A site that mixes exposed carboxylates with small hydrophobic patches poses an awkward chemical problem: a binder has to cover the nonpolar surface without stranding charged or polar groups away from water. The site here, spread over strands, loops and helices, belonged to a Mu-like prophage FluMu N-terminal domain-containing protein from Sphingomonas.

Target sequence: MKIITLAAPTVVNSNPHIRTGGELRYPSEGPLTVSDDEAKRLKDNNLLDGDPENVPDANPNADLVGLKPAELKVIALKEGAPLNDATKADDMIAAIVAHRSKEA

Starting antibody Fv: VH: EVQLVESGGDLVKPGGSLKLSCAASGFSFRYWPMSWVRQTPDKRLEWVATIGTKDDDTYYPDTVKGRFTISRDNAKNTLYLQMSSLKSEDTAMYYCTRLSITYNDPLRFFNYWGQGTSVTVSS VL: NIMMTQSPSSLAVSAGEKVTMNCKSSQSLLDSDYYVNYLAWYQQKPGQSPKLLIYWASTRYSGVPDRFTGSGSGTDFTLTISSVQTEDLAVYYCHQLYDFLPNTFGGGTKLEIK

Predicted complex (target, then binder):
Amino acid sequence: MKIITLAAPTVVNSNPHIRTGGELRYPSEGPLTVSDDEAKRLKDNNLLDGDPENVPDANPNADLVGLKPAELKVIALKEGAPLNDATKADDMIAAIVAHRSKEA
Amino acid sequence: EVQLVESGGDLVKPGGSLKLSCAASGFSFRYWPMSWVRQTPDKRLEWVATIGTKDDDTYYPDTVKGRFTISRDNAKNTLYLQMSSLKSEDTAMYYCTRLSITYNDPLRFFNYWGQGTSVTVSS
Amino acid sequence: NIMMTQSPSSLAVSAGEKVTMNCKSSQSLLDSDYYVNYLAWYQQKPGQSPKLLIYWASTRYSGVPDRFTGSGSGTDFTLTISSVQTEDLAVYYCHQLYDFLPNTFGGGTKLEIK
Repeated sequence: MKIITLAAPTVVNSNPHIRTGGELRYPSEGPLTVSDDEAKRLKDNNLLDGDPENVPDANPNADLVGLKPAELKVIALKEGAPLNDATKADDMIAAIVAHRSKEA
Repeated sequence: EVQLVESGGDLVKPGGSLKLSCAASGFSFRYWPMSWVRQTPDKRLEWVATIGTKDDDTYYPDTVKGRFTISRDNAKNTLYLQMSSLKSEDTAMYYCTRLSITYNDPLRFFNYWGQGTSVTVSS
Repeated sequence: NIMMTQSPSSLAVSAGEKVTMNCKSSQSLLDSDYYVNYLAWYQQKPGQSPKLLIYWASTRYSGVPDRFTGSGSGTDFTLTISSVQTEDLAVYYCHQLYDFLPNTFGGGTKLEIK
């Protein structure tokens, strides 16, 4: 992952975990986290103000964003995460994140 | 290379005033929120001010609100902390730090710190 | 305000030993949109400024050795050093940025090497 600052308004794929094609972003919006490939594309087109900064890892729970309870149950089963009678998406997500965050 | 260099720390009497400066280099200063964090003699860390990318986007804890003013000069790549009505409990090492927030992926941390400037408020 | 409580306040170990220190927040630090914990760990060696070690409770920052491991979610967090080195002599702070106003630090855990 990279942190970038824009030099000019441009379309940026600013969610490195969701392939949405990108959104128009302005330098005044502040810094963005992008994929290494997106940072390279922006730099090669002279659209960055300064060099990209390294952030080693992406959001480890990005795959949970926007999922419904049925989808979350599938992930919990596959990972062995106990849901403890959770029925709401937020409660299921908290249980999955707690399971993922245990000491390895 | 990112560098933050604080200056202006001094010995002042209670009720006095002092202005701290932080010279920034190695990054696009004007696009980054900036903070001051102080370390008291007991080694406790306390956040004391944040300024956004605009001059009027300022935030303070109740402990310093109304007494401290954070400001920035983007042309000079310099952050300031104007302190007034100083109290003995304001005695600390004052650090300038970059508040690294990204708009789209939820980074929130202080990854660059200066060396600090020492403020002593004593009779 | 979110209170951050660290334990123990200090400890001493021999080089090569495993160290575990704890941080507890008075509220959950788990974001409801992106599902990260806004908890960071900082290392401050004697005479130095704080240095970022861990963000999102468990993600190592650039250049941080893999012997440093963060874990936990919600209100209970742990920093583990798997094999302590002499250069790890420092005070370790947890910090929350779930609430910016104020954002708050734990009281620190001082690590000494015997």

Every structure and binding outcome below was computed, and none was measured. Numbering runs sequentially along each chain and follows no antibody scheme. Each variant was built on and compared with the parent sequence, meaning the best design at that point.

The first variant changed light-chain Tyr35 to Ala, Tyr55 to Thr and Arg60 to Tyr, and was predicted to perform far worse than the parent sequence. Light-chain Tyr35 had rested against target Leu64, Val65 and Ile93, and light-chain Tyr55 against target Val55. Removing both rings plausibly uncovered these hydrophobic patches, but the variant could not be placed reliably on the target. It was dropped.

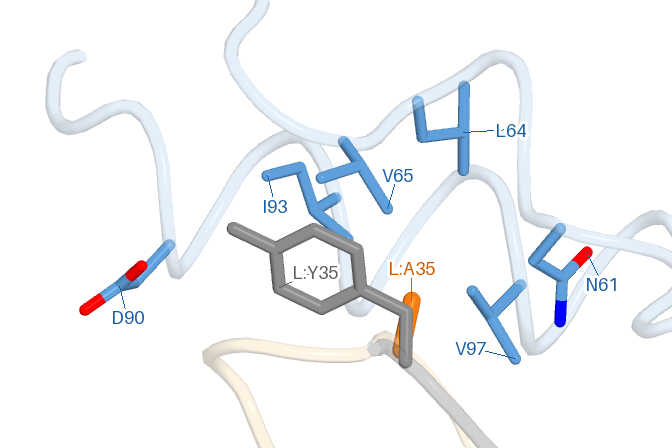
Light-chain Tyr35 to Ala, overlaid on the parent's pose near target Leu64, Val65 and Ile93, with the old side chain gray, the new one orange and target residues blue. The close-ups each come from a single predicted structure, whose polar contacts are dashed; only those that persist from model to model count as bonds in the text.

Changing heavy-chain Tyr112 to Phe and light-chain Asp33 to Thr left the modelled hold neither tighter nor looser. Without its hydroxyl, heavy-chain position 112 lost a hydrogen bond to target Glu53, which suggested that the bond contributed little. Light-chain position 33 only grazed target Val65 either way. The parent sequence stayed.

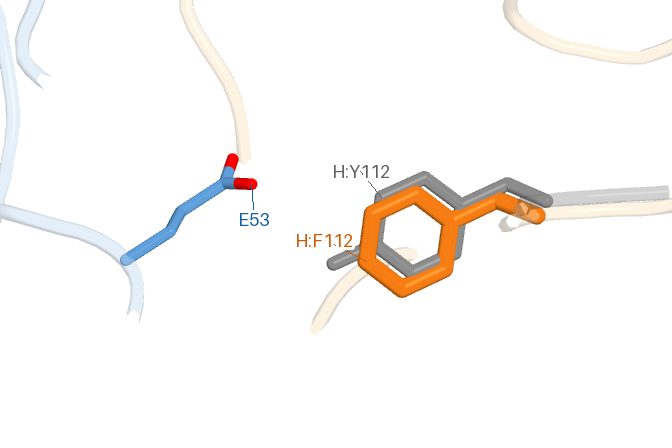
Heavy-chain Tyr112 to Phe beside target Glu53.

For light-chain Tyr35 to Asn with light-chain Ser62 to Tyr, the computed binding outlook was negative. No dependable complex emerged, and neither change was kept. The serine had made only glancing contact, so the likelier cause was a small polar amide replacing the ring on target Leu64, Val65 and Ile93.

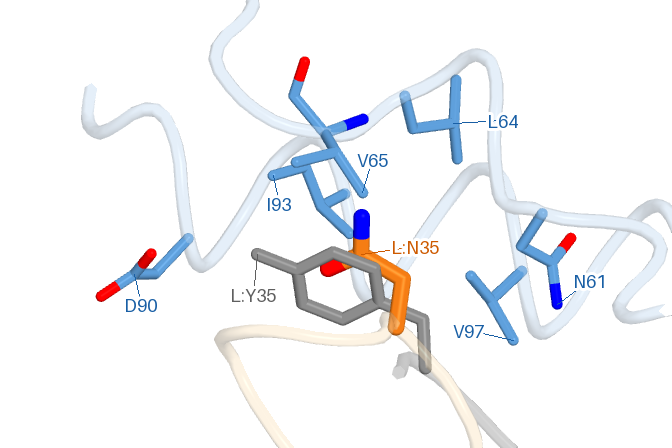
Light-chain Tyr35 to Asn near target Asn61, Leu64, Val65 and Ile93.

With heavy-chain Tyr31 to Phe and Tyr103 to Trp, predicted affinity stayed about level. The phenylalanine kept its contacts with target Thr5 and Pro27 and added Pro31 and Asp49, while heavy-chain Arg30 gained a salt bridge to that aspartate. The tryptophan lost its predecessor's backbone hydrogen bond to target Pro31. Gains and losses may have cancelled, and the parent sequence stood.

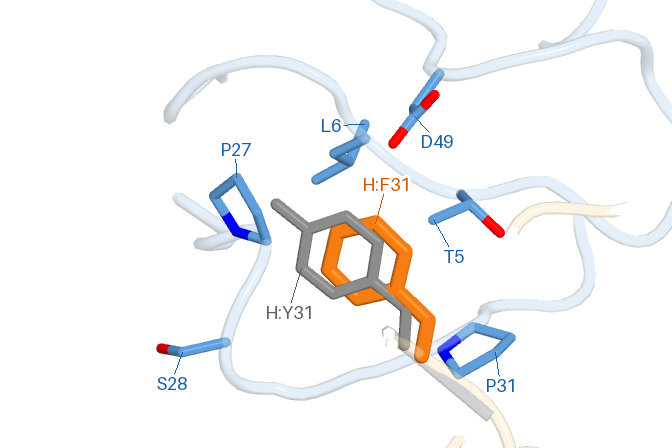
Heavy-chain Tyr31 to Phe among target Thr5, Pro27, Pro31 and Asp49.

Taking on heavy-chain Ser28 to Thr, Asp105 to Val and Asn111 to His was expected to impair engagement. The serine had hydrogen-bonded to both the backbone and side chain of target Asp49, whereas threonine merely leaned on it. The valine reached target Pro16 and bonded through its backbone to target Thr33, and the histidine remained peripheral. The lost bonds may have outweighed the new contacts, and the variant was set aside.

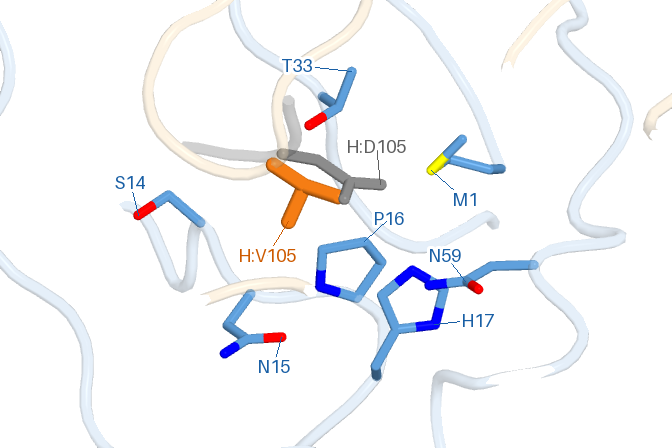
Heavy-chain Asp105 to Val near target Pro16 and Thr33.

A variant combining heavy-chain Ser28 to Thr, Asn104 to Tyr and Leu107 to Ile with light-chain Leu30 to Phe was predicted to perform far worse. Heavy-chain Asn104 had fitted against target Ser14, Leu32 and Thr33, making two hydrogen bonds to the target backbone that a bulky ring might not reproduce. With four contact residues altered and no trustworthy pose, the cause stayed open. Nothing was retained.

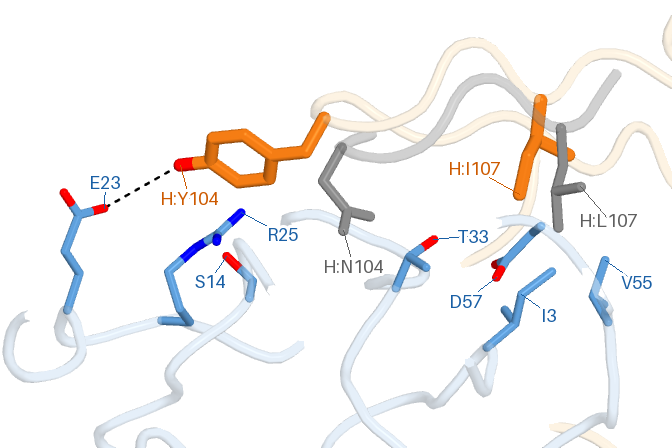
Heavy-chain Asn104 to Tyr and Leu107 to Ile with target Ile3, Ser14, Thr33 and Val55.

Changing heavy-chain Tyr103 to Asp and Tyr112 to Arg, along with light-chain Thr59 to Asp, made the modelled hold much looser. One new carboxylate would have sat near target Glu29 and the other beside target Asp57. Charge repulsion was a reasonable inference, though there was no reliable structure to check it against. The parent sequence remained.

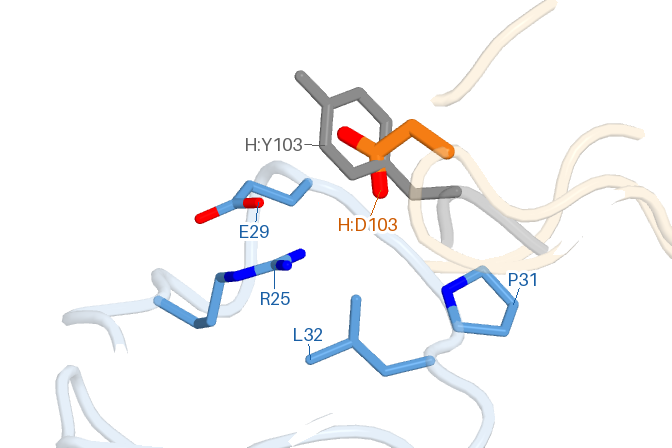
Heavy-chain Tyr103 to Asp near target Arg25, Glu29 and Pro31.

For heavy-chain Tyr31 to Phe and Asn104 to Phe with light-chain Leu30 to Tyr and Tyr55 to Phe, the predicted outlook was unfavorable. Heavy-chain Phe104 lay against target Val12, Ser14, Arg25 and Leu32 but made neither of the amide's hydrogen bonds. Light-chain Tyr30 added target Val97, and the other two rings kept their earlier partners. Extra packing apparently did not repay the lost polar fit, and the variant was discarded.

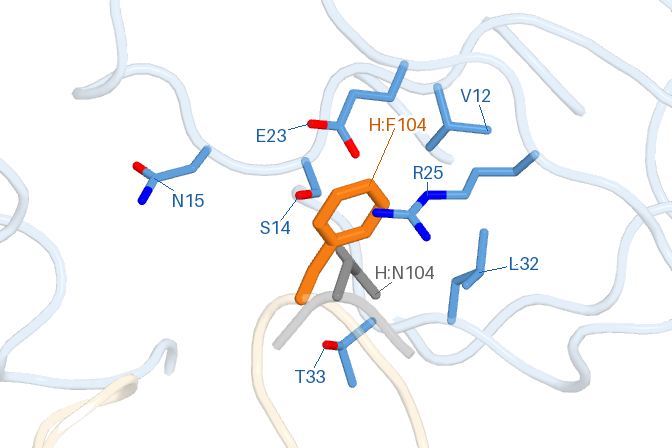
Heavy-chain Asn104 to Phe among target Val12, Ser14, Arg25 and Leu32.

With heavy-chain Pro33 to Trp and Thr53 to Gly, computed affinity rose above that of the parent sequence. Neither position, in CDR-H1 and CDR-H2 respectively, touched the target consistently before or after, so their own contacts did not explain the gain. The loops may have resettled, since heavy-chain Ser28 gained packing against target Asp49, and heavy-chain Tyr31 against target Ser28. Both changes entered the parent sequence.

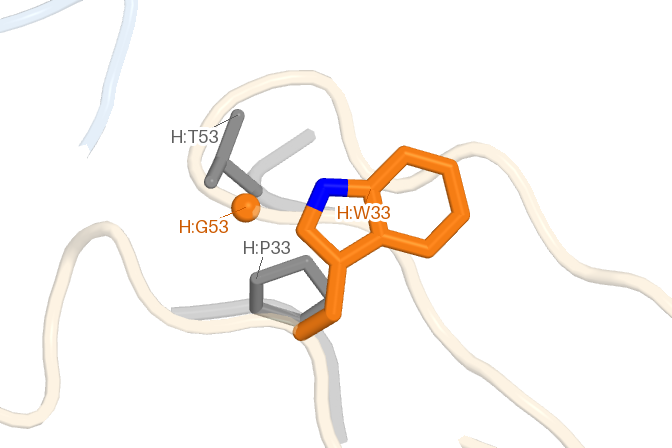
Heavy-chain Pro33 to Trp and Thr53 to Gly, with no target residue near enough to draw.

Introducing heavy-chain Ser28 to His, Asp105 to Thr and Tyr112 to Asp with light-chain Arg60 to Lys was expected to weaken engagement. The histidine still hydrogen-bonded to target Asp49, and the threonine gained a bond to target Thr33. However, the new aspartate no longer brushed target Glu53, perhaps through repulsion, and light-chain Ser71 and Ser73 lost their packing against target Glu103 and Ala98. These changes were left behind.

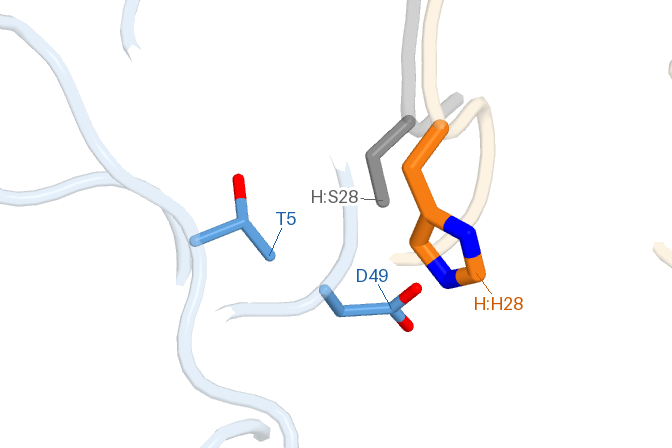
Heavy-chain Ser28 to His beside target Thr5 and Asp49.

The variant with heavy-chain Pro106 to Asn and light-chain Trp56 to Tyr performed worse than the parent sequence in the predictions. The contacts offered little explanation: tyrosine still covered target Ala58, Asn59 and Pro60, and added a hydrogen bond to the alanine's backbone. The proline had only skimmed target Asn59 but may have stiffened CDR-H3. Neither change was adopted.

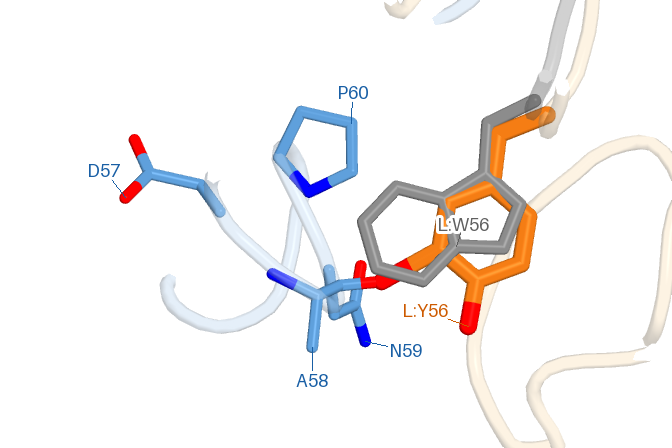
Light-chain Trp56 to Tyr along target Asp57, Ala58, Asn59 and Pro60.

Changing heavy-chain Tyr31 to Thr, Ser100 to Leu and Tyr103 to Phe, plus light-chain Arg60 to Gln, tightened the modelled hold. Where serine had lacked a stable contact, leucine settled on target Ile3 and Pro31, a natural hydrophobic match. The threonine kept contact with target Pro27, and heavy-chain Arg30 gained a hydrogen bond to the backbone of target Ala7. The phenylalanine and glutamine touched only lightly, and hydrogen bonds to target Pro31 and Thr33 were lost. No single change could be credited, and all four were carried forward.

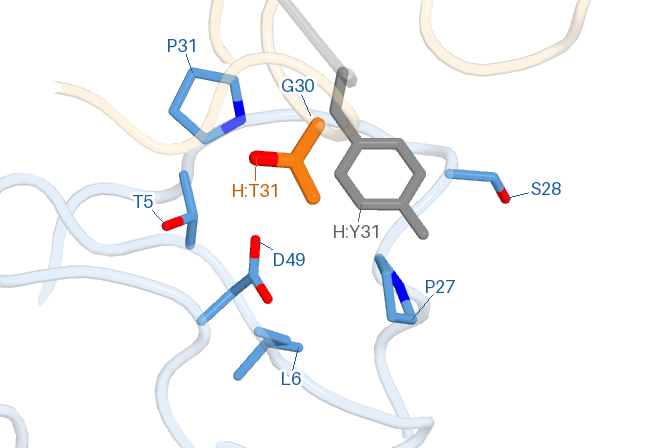
Heavy-chain Tyr31 to Thr near target Thr5, Pro27 and Ser28.

For heavy-chain Gly53 to Thr, Ile101 to Tyr and Asn104 to Tyr with light-chain Tyr34 to Asn, the computed outlook was negative. Heavy-chain Tyr104 left target Leu32 for Asn15 and Pro16, although it still formed hydrogen bonds. The restored threonine met target Ser28 while heavy-chain Arg30, Thr31 and Lys54 each lost a contact, suggesting disturbed loops. Light-chain position 34 kept its backbone bond to target Asn59. The parent sequence was unchanged.

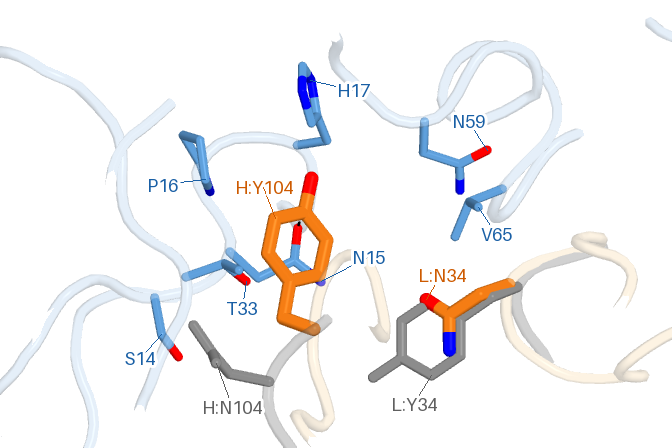
Heavy-chain Asn104 to Tyr and light-chain Tyr34 to Asn with target Ser14, Asn15, Pro16, Thr33 and Asn59.

With heavy-chain Asn104 to Asp and light-chain Tyr61 to Asn, predicted affinity remained roughly level. The aspartate traded packing and a hydrogen bond to the backbone of target Thr33 for a salt bridge with target Arg25, while the light-chain change loosened contact with target Pro56. A similarly sized polar residue thus seemed able to find a substitute partner. The variant did not replace the parent sequence.

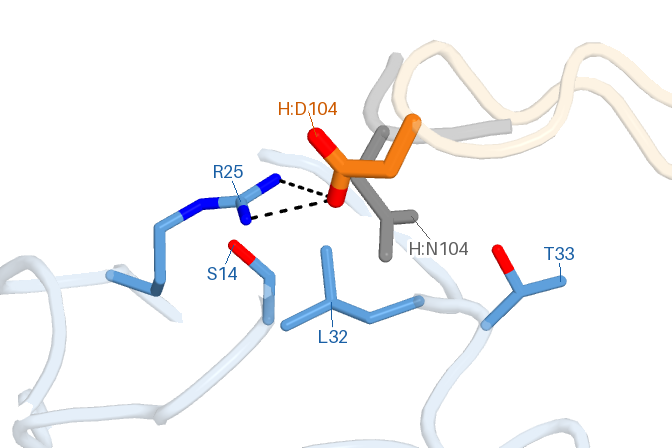
Heavy-chain Asn104 to Asp among target Ser14, Arg25, Leu32 and Thr33.

Taking on heavy-chain Phe27 to Leu and Asn104 to Leu with light-chain Val36 to Ala and Tyr61 to Ile was expected to impair engagement severely. No credible pose was found, and the variant was dropped. A leucine side chain at heavy-chain position 104 could offer neither a hydrogen bond nor a salt bridge, though the other three changes might also have undermined the loops.

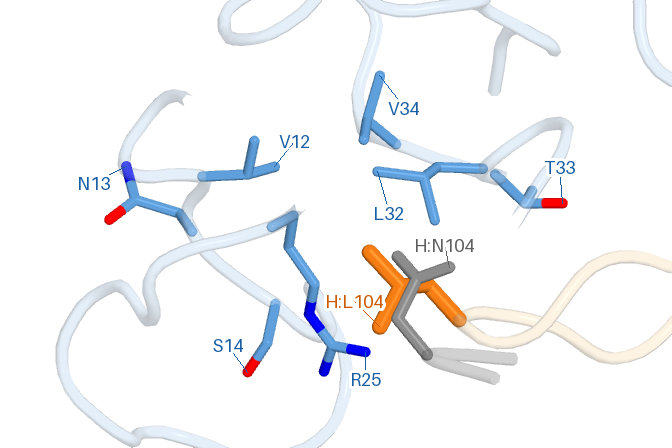
Heavy-chain Asn104 to Leu near target Ser14, Arg25, Leu32 and Thr33.

The variant with heavy-chain Leu99 to Phe and light-chain Tyr34 to Phe and Pro102 to Leu was predicted to outperform the parent sequence. Light-chain position 34 retained its backbone hydrogen bond to target Asn59, and the other two positions had no persistent target contact before or after. The benefit may have been indirect, as heavy-chain Pro106, heavy-chain Leu107 and light-chain Trp56 gained packing against target Asn59, Ile3 and Asp57, respectively. All three changes were kept.

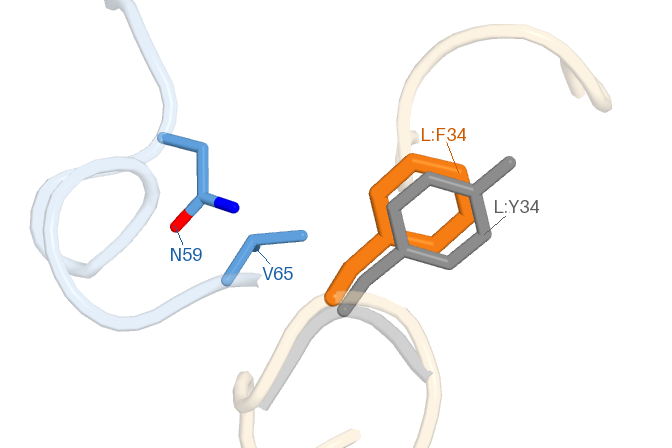
Light-chain Tyr34 to Phe beside target Asn59 and Val65.

That variant was the best overall and was predicted to bind far better than the starting Fv. It carried heavy-chain Thr31, Trp33, Gly53, Phe99, Leu100 and Phe103, with light-chain Phe34, Gln60 and Leu102.

Final sequence: VH: EVQLVESGGDLVKPGGSLKLSCAASGFSFRTWWMSWVRQTPDKRLEWVATIGGKDDDTYYPDTVKGRFTISRDNAKNTLYLQMSSLKSEDTAMYYCTRFLITFNDPLRFFNYWGQGTSVTVSS VL: NIMMTQSPSSLAVSAGEKVTMNCKSSQSLLDSDFYVNYLAWYQQKPGQSPKLLIYWASTQYSGVPDRFTGSGSGTDFTLTISSVQTEDLAVYYCHQLYDFLLNTFGGGTKLEIK

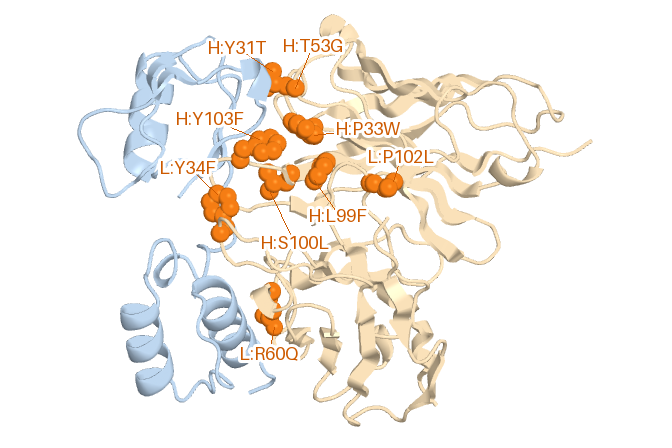
The whole final complex, with the target pale blue, the binder pale orange and side chains that differ from the start as orange spheres.

On the heavy-chain side, the predictions favored hydrophobic cover for target Ile3 and Pro31, supplied by Trp32, Leu100 and Leu107. Polar partners surrounded it: heavy-chain Ser28 and Arg30 for target Asp49, heavy-chain Arg98 for target Glu53, and a compact Asn or Asp at heavy-chain position 104. On the light-chain side, they favored large aromatics, with Tyr35 on target Leu64, Val65 and Ile93, and Trp56 along target Asp57 to Pro60. Light-chain position 34 and framework Gly72 bonded through their backbones, and residues with little direct contact appeared worth varying.

The predictions disfavored variants that shrank light-chain Tyr35, replaced heavy-chain Ser28, put an aromatic or leucine at heavy-chain position 104, or added carboxylates near the target's acidic residues. Because every variant combined changes, each of these preferences remained an inference.